# Reading the interface between a minibinder and a P-II protein

A phenylalanine sits among the leucines and isoleucines of the target's strands, offering an aromatic ring to a binding partner. The target is a bacterial member of the nitrogen regulatory protein P-II family, and the binder is a 64-residue minibinder that meets it with two helices.

Target sequence: MSANSHELILCIVNTGFSETVMEAAKDAGARGGTIIGGRGTANKEAESFFHIAIQPEKEVVMILVDSKIKDAVLHALYQKAGLDTMGRGIAFSLPVDDVVGLTPWQKAVDKDGKTIKIPAVAKE

Starting binder: SNFEKLTEKERMEALTILARLLSKYHAQYVIARNNGDEKSKRRAKRKPFIVQFKLIEIADILLQ

Predicted starting complex, target first:
């Protein structure tokens, strides 16, 4: 148990509610997230993988947040995305031990002494 | 499923483990996609979906 700069919020909700979850999270200050199991490319790939047409009953939303806003984001999901009622979904957070790709650039100094931005780690 | 044999505490721990795996496997997919490695990309696509279905299975049990 140590202080972490970021936490991962994982939200498992009924199909059709993942965009509501994302909106509530963004309104609370989250930069965005990833929806897995929705209708987009992820569903199409699952259908190819299983060779059937599937409609999952739930979707998974992953939201990486600054630890300082984690509680506010969770509260927004509880209140605004309908997770305050039994059976609609669950949300929980995990501390993030390592963070890669959150720094899309780093400062470097070129041969003329000028500060420039260069890629450091790939970021989504 | 195997998750029905677990206690509620063990199911919550399994959620934690699977959530970390999902994040890891999704990152592997993104890296492979960004590098243009189609073989690694296709192979990496399956793992997040497998983990996602396991997460949903546990969530269904917990929400009963």
């Amino acid at each position: 148990m140590s202080a972490n700069s970021h936490e991962l919020i994982l939200c498992i909700v009924n199909t059709g509610f993942s965009e509501t979850v994302m909106e509530a999270a963004k309104d609370a200050g989250a930069r965005g997230g990833t929806i897995i199991g929705g209708r987009g490319t992820a569903n199409k790939e699952a259908e190819s993988f299983f060779h059937i047409a599937i409609q999952p009953e739930k979707e998974v939303v992953m939201i990486l947040v600054d630890s300082k806003i984690k509680d506010a984001v969770l509260h927004a999901l509880y209140q605004k995305a309908g997770l305050d009622t039994m059976g609609r979904g669950i949300a929980f957070s995990l501390p993030v031990d390592d963070v890669v790709g959150l720094t899309p650039w780093q400062k470097a100094v070129d041969k003329d002494g000028k500060t420039i931005k260069i890629p450091a780690v790939a970021k989504e | 499923s195997n998750f029905e044999k677990l206690t509620e505490k063990e199911r919550m721990e399994a959620l934690t483990i699977l959530a970390r795996l999902l994040s890891k496997y999704h990152a592997q997919y993104v890296i492979a996609r960004n590098n243009g490695d189609e073989k690694s990309k296709r192979r990496a696509k399956r793992k997040p979906f497998i983990v996602q279905f396991k997460l949903i299975e546990i969530a269904d049990i917990l929400l009963q």

All structures and outcomes here are computed predictions, and none has been checked by experiment. Each mutant is compared with the baseline, the best design so far. Substitutions are always in the binder, and target residues are identified as such.

## 1. Positions 16, 46 and 63

T16 touches target L94, R46 touches target F49, and L63 meets target K58, G89 and I90. Does combining T to D at position 16, R to F at position 46 and L to V at position 63 favour or disfavour binding?

It is predicted to disfavour binding. No reliable pose emerges, so contacts cannot identify the cause.

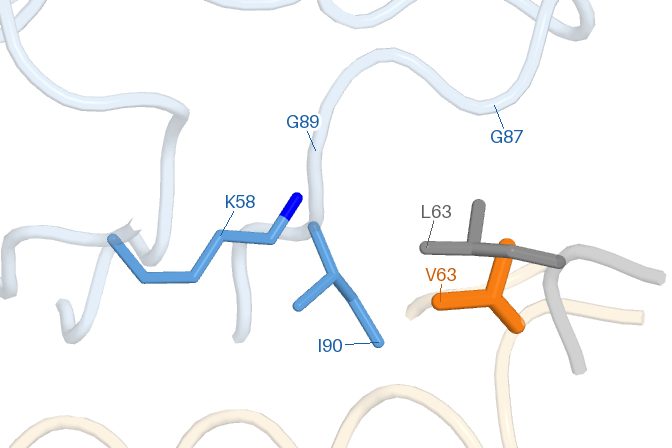
L to V at position 63 near target K58, G89 and I90, with the old side chain gray, the new one orange and target residues blue. Throughout, dashed lines are the polar contacts of just the one model drawn; a bond that most other predictions lack is treated as absent in the text.

## 2. Position 20

In helix 1, R20 rests on target L94 and hydrogen-bonds to the backbone of target P95. Is binding impaired by R to Y at position 20?

Yes, predicted binding is impaired. The mutant's placement is uncertain, but tyrosine probably cannot reproduce arginine's flexible reach to that backbone.

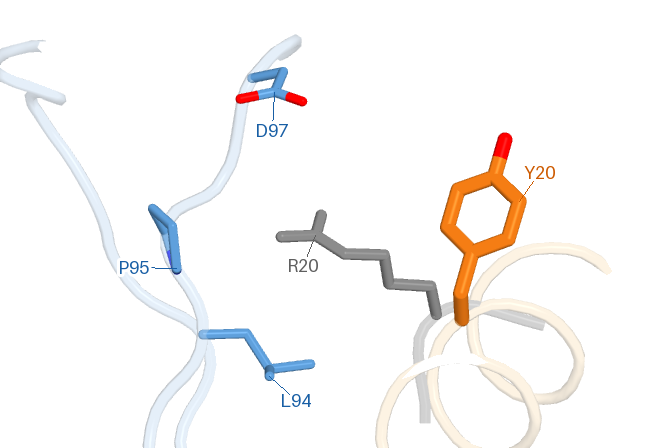
R to Y at position 20, overlaid on the baseline pose beside target L94, P95 and D97.

## 3. Positions 15 and 45

L15 lies against target F92, and K45 forms a salt bridge with target E45. True or false: L to F at position 15 with K to R at position 45 strengthens binding?

False; predicted binding gets weaker, and the complex cannot be modelled confidently. Arginine keeps the charge, so crowding between the phenylalanines is one possible cause.

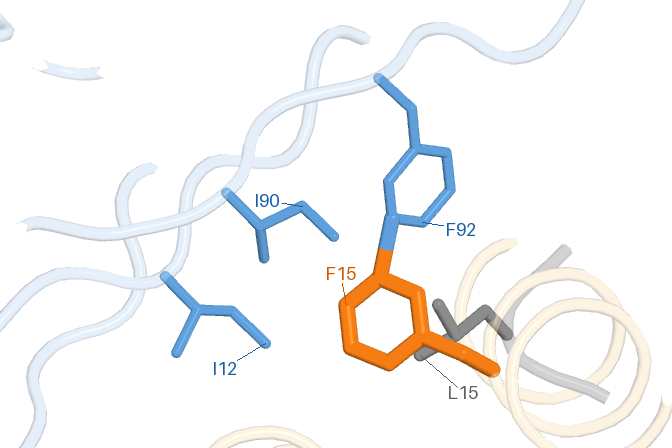
L to F at position 15, with target I12, I90 and F92.

## 4. Positions 19, 23 and 26

Along helix 1, A19 contacts target L10 and F92, S23 grazes target L8 and M62, and H26 meets target T34 and M62. Are A to M at position 19, S to W at position 23 and H to M at position 26 likely to strengthen binding?

No, together they are expected to weaken it. The pose is unresolved; added bulk may hold the helix off the strands.

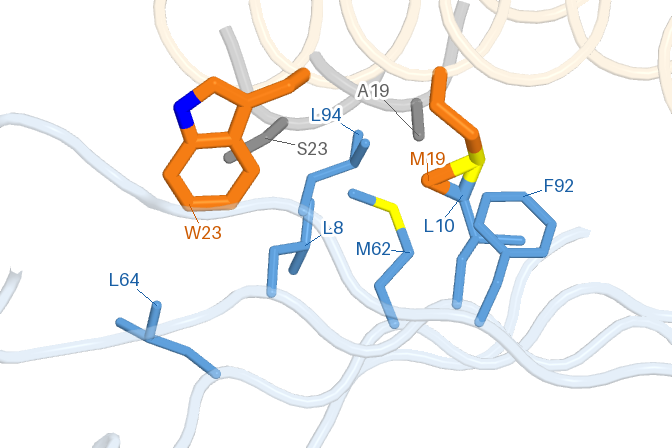
A to M at position 19 and S to W at position 23, near target L8, L10, M62 and F92.

## 5. Positions 55 and 56

In helix 2, L55 brushes target L10 and I12, while I56 sits against target K58 and V60. After L to R at position 55 and I to A at position 56, does the binder attach better?

No, it is predicted to attach less well, with no dependable pose. Placing charge near nonpolar residues while shortening a packing side chain is probably costly.

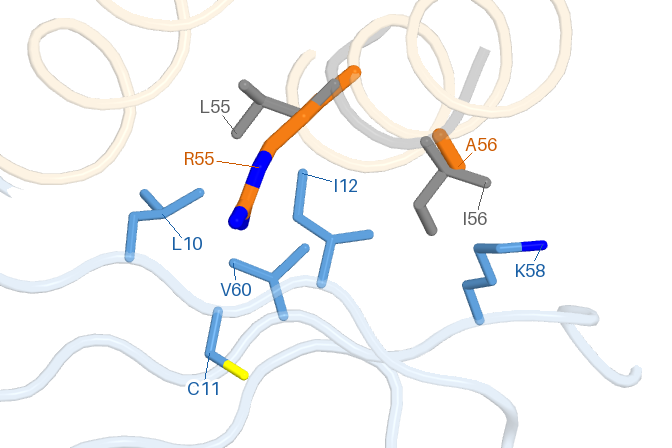
L to R at position 55 and I to A at position 56, overlaid on the baseline pose near target L10, I12, K58 and V60.

## 6. Positions 23 and 49

S23 hardly reaches target L8 and M62, while binder F49 contacts target I36, A42 and E45. Does S to F at position 23 with F to M at position 49 favour or disfavour binding?

It strongly favours predicted binding, and this mutant becomes the baseline. F23 nestles against target L8, M62 and L102, M49 meets target A46, and A59 gains contact with target I90. Filling a hydrophobic patch plausibly helps, though neither substitution is tested alone.

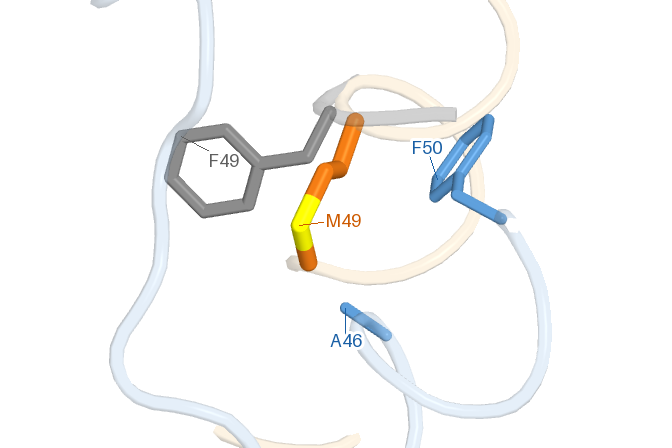
F to M at position 49 near target A46 and F50, with the old binder overlaid on the new pose.

## 7. Positions 23 and 50

F23 covers target L8, M62 and L102; I50 touches target F49 in the starting design. Is binding impaired by F to E at position 23 with I to V at position 50?

Yes, predicted binding is severely impaired. No trustworthy pose results, but a carboxylate probably suits that nonpolar patch poorly.

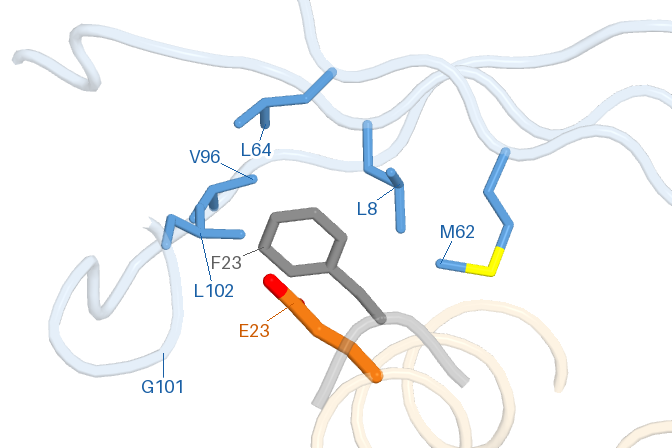
F to E at position 23, with target L8, M62, L64 and L102.

## 8. Positions 22, 59 and 60

L22 contacts target I36 and M62, A59 meets target I12 and I90, and D60 pairs with target K58. True or false: L to V at position 22, A to V at position 59 and D to T at position 60 strengthen binding?

False; computed binding gets much weaker, and the placement is uncertain. Threonine cannot keep the salt bridge, and three new beta-branched residues may destabilise the helices.

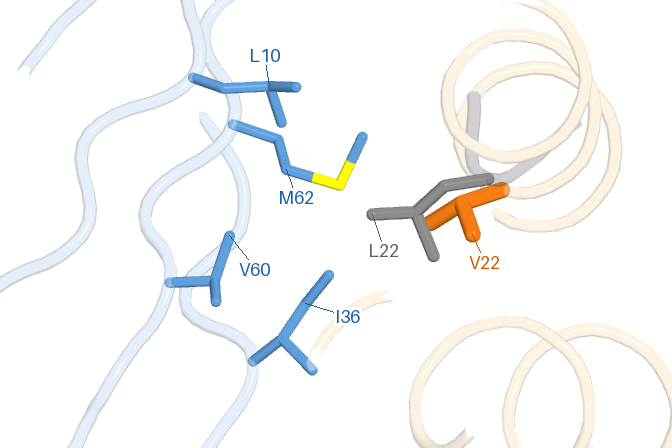
L to V at position 22, with target L10, I36, V60 and M62.

## 9. Positions 34 and 46

Neither N34 in helix 1 nor R46 in helix 2 touches the target consistently in this baseline. Is N to V at position 34 with R to K at position 46 likely to strengthen binding?

No, it is expected to weaken it greatly. V34 makes no lasting contact, K46 meets target F49, T16 gains target L94, and A59 loses target I90. These small changes do not explain so large a drop.

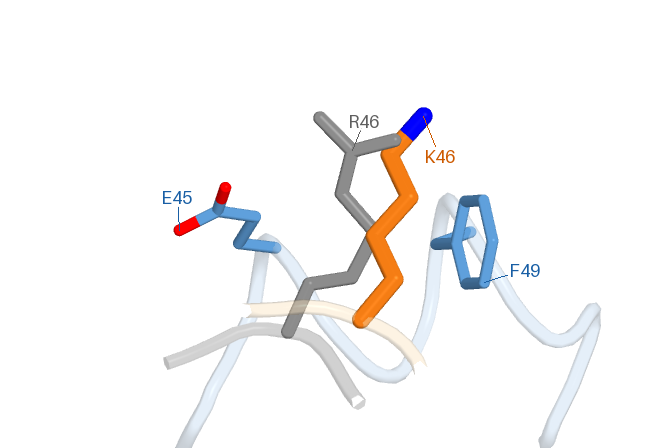
R to K at position 46, with target E45 and F49.

## 10. Positions 19, 22 and 55

A19 rests on target F92, L22 on target I36 and M62, and L55 on target L10 and I12. After A to G at position 19, L to D at position 22 and L to E at position 55, does the binder attach better?

No, it is predicted to attach far less well and has no convincing pose. Burying two acids is probably unfavourable, and glycine may loosen helix 1.

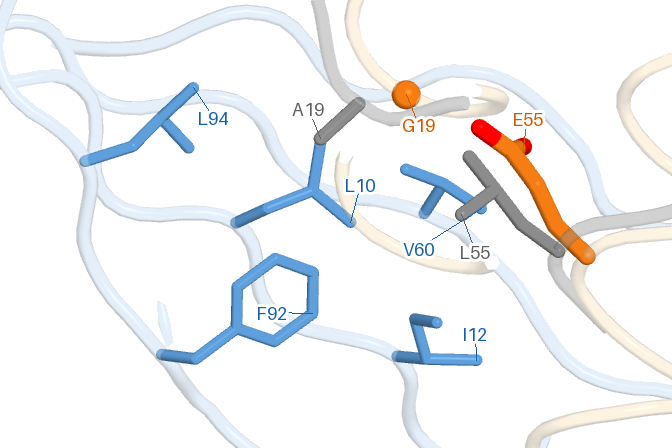
L to E at position 55 and A to G at position 19, overlaid on the baseline pose near target L10, I12 and F92.

## 11. Position 16

T16, in helix 1, only skims target L94. Does T to K at position 16 favour or disfavour binding?

It favours predicted binding, and K16 joins the baseline. The lysine lies against target F92, although A59 loses contact with target I90. Its long hydrocarbon stem probably covers the ring while its charge stays in water.

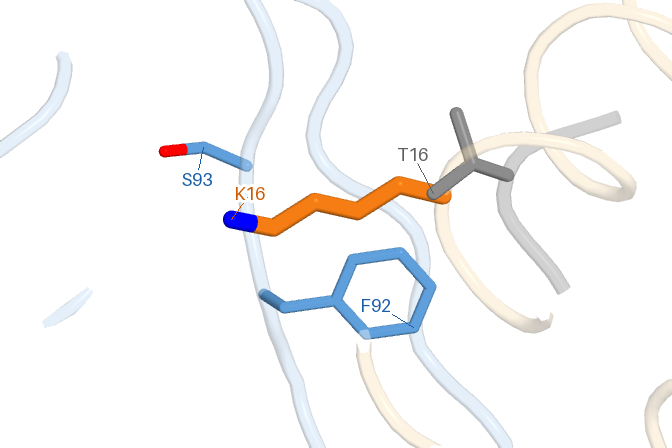
T to K at position 16, with target F92 and S93.

## 12. Position 45

K45, in helix 2, leans on target E45 and forms a salt bridge with it. Is binding impaired by K to W at position 45?

No, predicted binding is preserved, and the baseline keeps its lysine. W45 contacts target A42 and E45, so extra packing may offset the lost salt bridge.

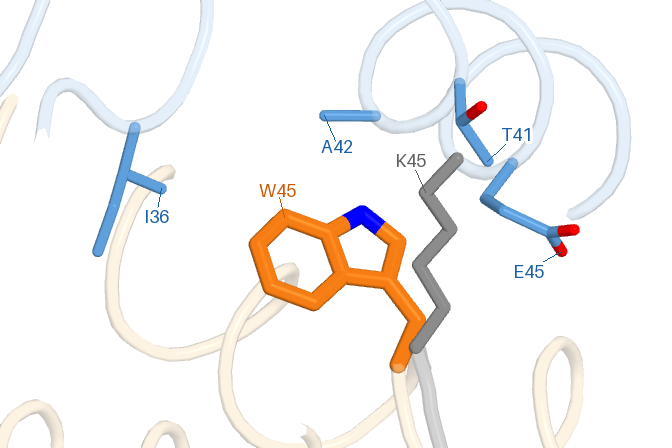
K to W at position 45, with target I36, A42 and E45.

## 13. Positions 45, 52 and 53

K45 pairs with target E45, Q52 touches target I36, and F53 contacts target A46, F50 and I54. True or false: K to W at position 45, Q to V at position 52 and F to N at position 53 strengthen binding?

True, predicted binding improves, and all three enter the baseline. The binder shifts: W45 and V52 meet target I36, N53 hydrogen-bonds to the backbone of target R39 and G40, and F23 leaves target M62. Since W45 alone is neutral, the gain probably requires at least one of the others, perhaps through asparagine's amide holding the loop.

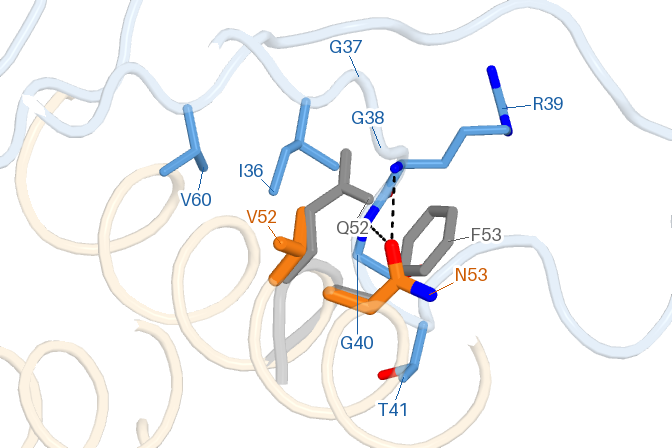
F to N at position 53 and Q to V at position 52, near target I36, R39 and G40.

## 14. Positions 26, 53 and 60

H26 touches target T34 and M62, N53 bonds to the target loop, and D60 pairs with target K58 near the like charge of target E57. Are H to N at position 26, N to Y at position 53 and D to R at position 60 likely to strengthen binding?

No, they are expected to weaken it sharply. In an altered pose, N26 scarcely reaches target M62, Y53 meets target F50 and I54, and R60 pairs with target E57. The new salt bridge apparently cannot repay the lost hydrogen bonds and packing.

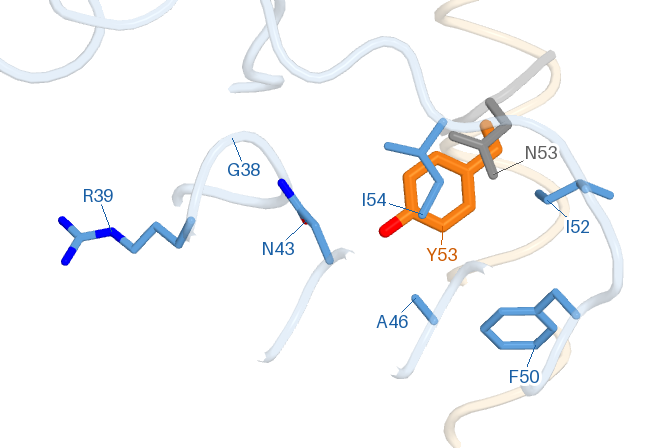
N to Y at position 53, with target R39, F50 and I54.

## 15. Positions 20, 57 and 59

R20 engages target L94 and P95, binder E57 grazes target G40 and T41, and A59 touches target I12. After R to A at position 20, E to D at position 57 and A to G at position 59, does the binder attach better?

No, modelled attachment is far poorer. The binder moves, the hydrogen bond to target P95 disappears, A20 and G59 make only glancing contacts, and D57 makes no steady one. Shortening all three probably costs more than new packing on target K58 and V60 returns.

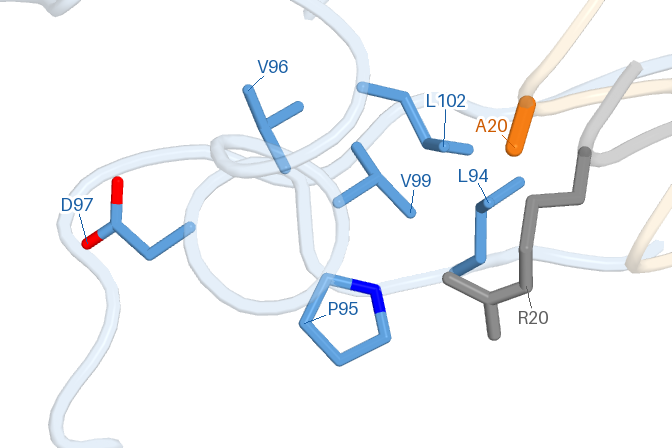
R to A at position 20, with target L94, P95 and V96.

## 16. Positions 19, 52 and 56

A19 contacts target L10 and F92, V52 touches target I36, and I56 meets target G38, G40, K58 and V60. Do A to V at position 19, V to W at position 52 and I to A at position 56 favour or disfavour binding?

They strongly disfavour predicted binding, leaving no reliable pose. The larger residues may crowd the interface while A56 leaves a gap.

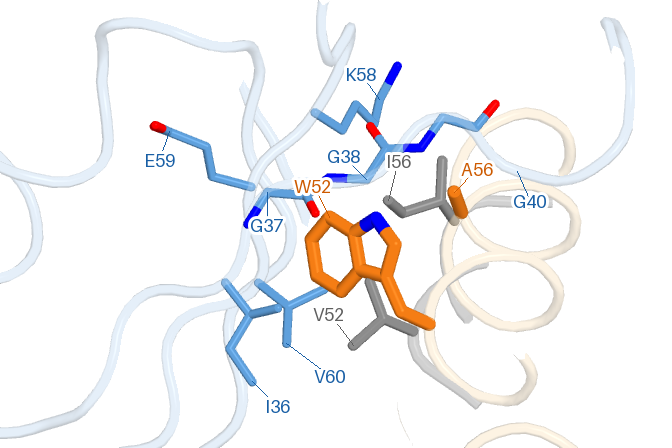
V to W at position 52 and I to A at position 56, overlaid on the baseline pose near target I36, G38, K58 and V60.

## 17. Positions 55 and 63

L55 rests on target L10 and I12, and L63 on target G89 and I90. Is binding impaired by L to F at position 55 with L to M at position 63?

Yes, predicted binding is greatly impaired. F55 additionally reaches target V60 and F92, and M63 reaches target K58, but the binder shifts and N53 loses its hydrogen bond to target R39. The bulkier ring may lever helix 2 out of place.

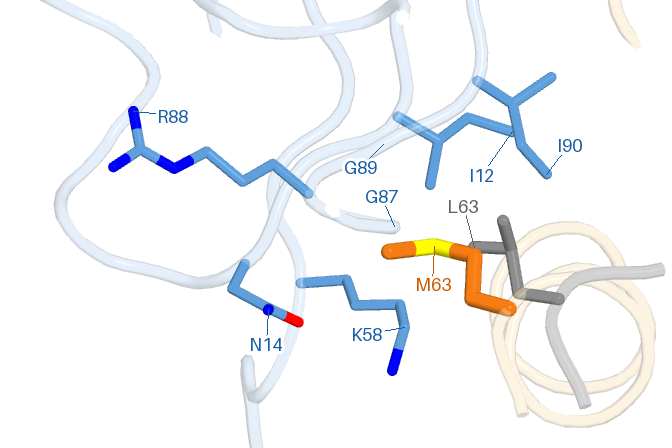
L to M at position 63, with target K58, G89 and I90.

## What this target wants from a binder

Mutant 13 is the best design overall, predicted to bind far better than the start. It carries forward K16, F23, W45, M49, V52 and N53 in a confidently modelled interface.

Final binder: SNFEKLTEKERMEALKILARLLFKYHAQYVIARNNGDEKSKRRAWRKPMIVVNKLIEIADILLQ

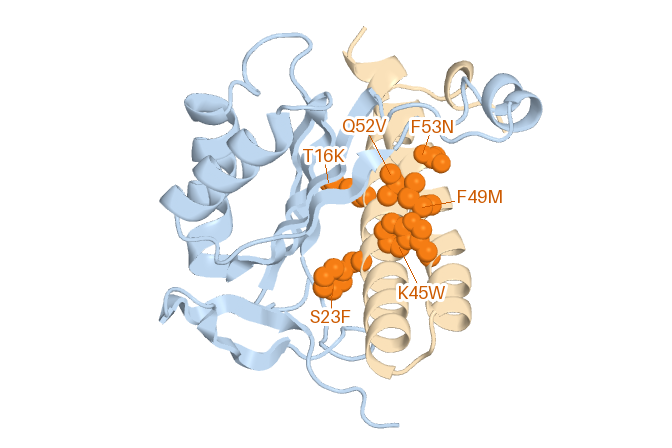
The final complex, with the target pale blue, the binder pale orange and side chains that differ from the start as orange spheres.

On helix 1, the predictions favour L15, a long K16 and a small A19 around target F92. Nonpolar L22 covers target M62, F23 covers target L8 and L64, and R20 reaches the backbone of target P95.

On helix 2, they favour aliphatic side chains at positions 52, 55, 56 and 63, with alanine at 59. N53 supplies an amide for the backbone of target R39 and G40, and D60 an acid for target K58. Position 45 accepts lysine or tryptophan.

They argue against charges at positions 22, 23 and 55, replacing R20, trimming I56, and extra bulk at 19 or 55. Most of these lessons come from combined substitutions, so the overall pattern is firmer than any single assignment: closely fitted nonpolar side chains over the strands, with hydrogen bonds to exposed backbone at the edges.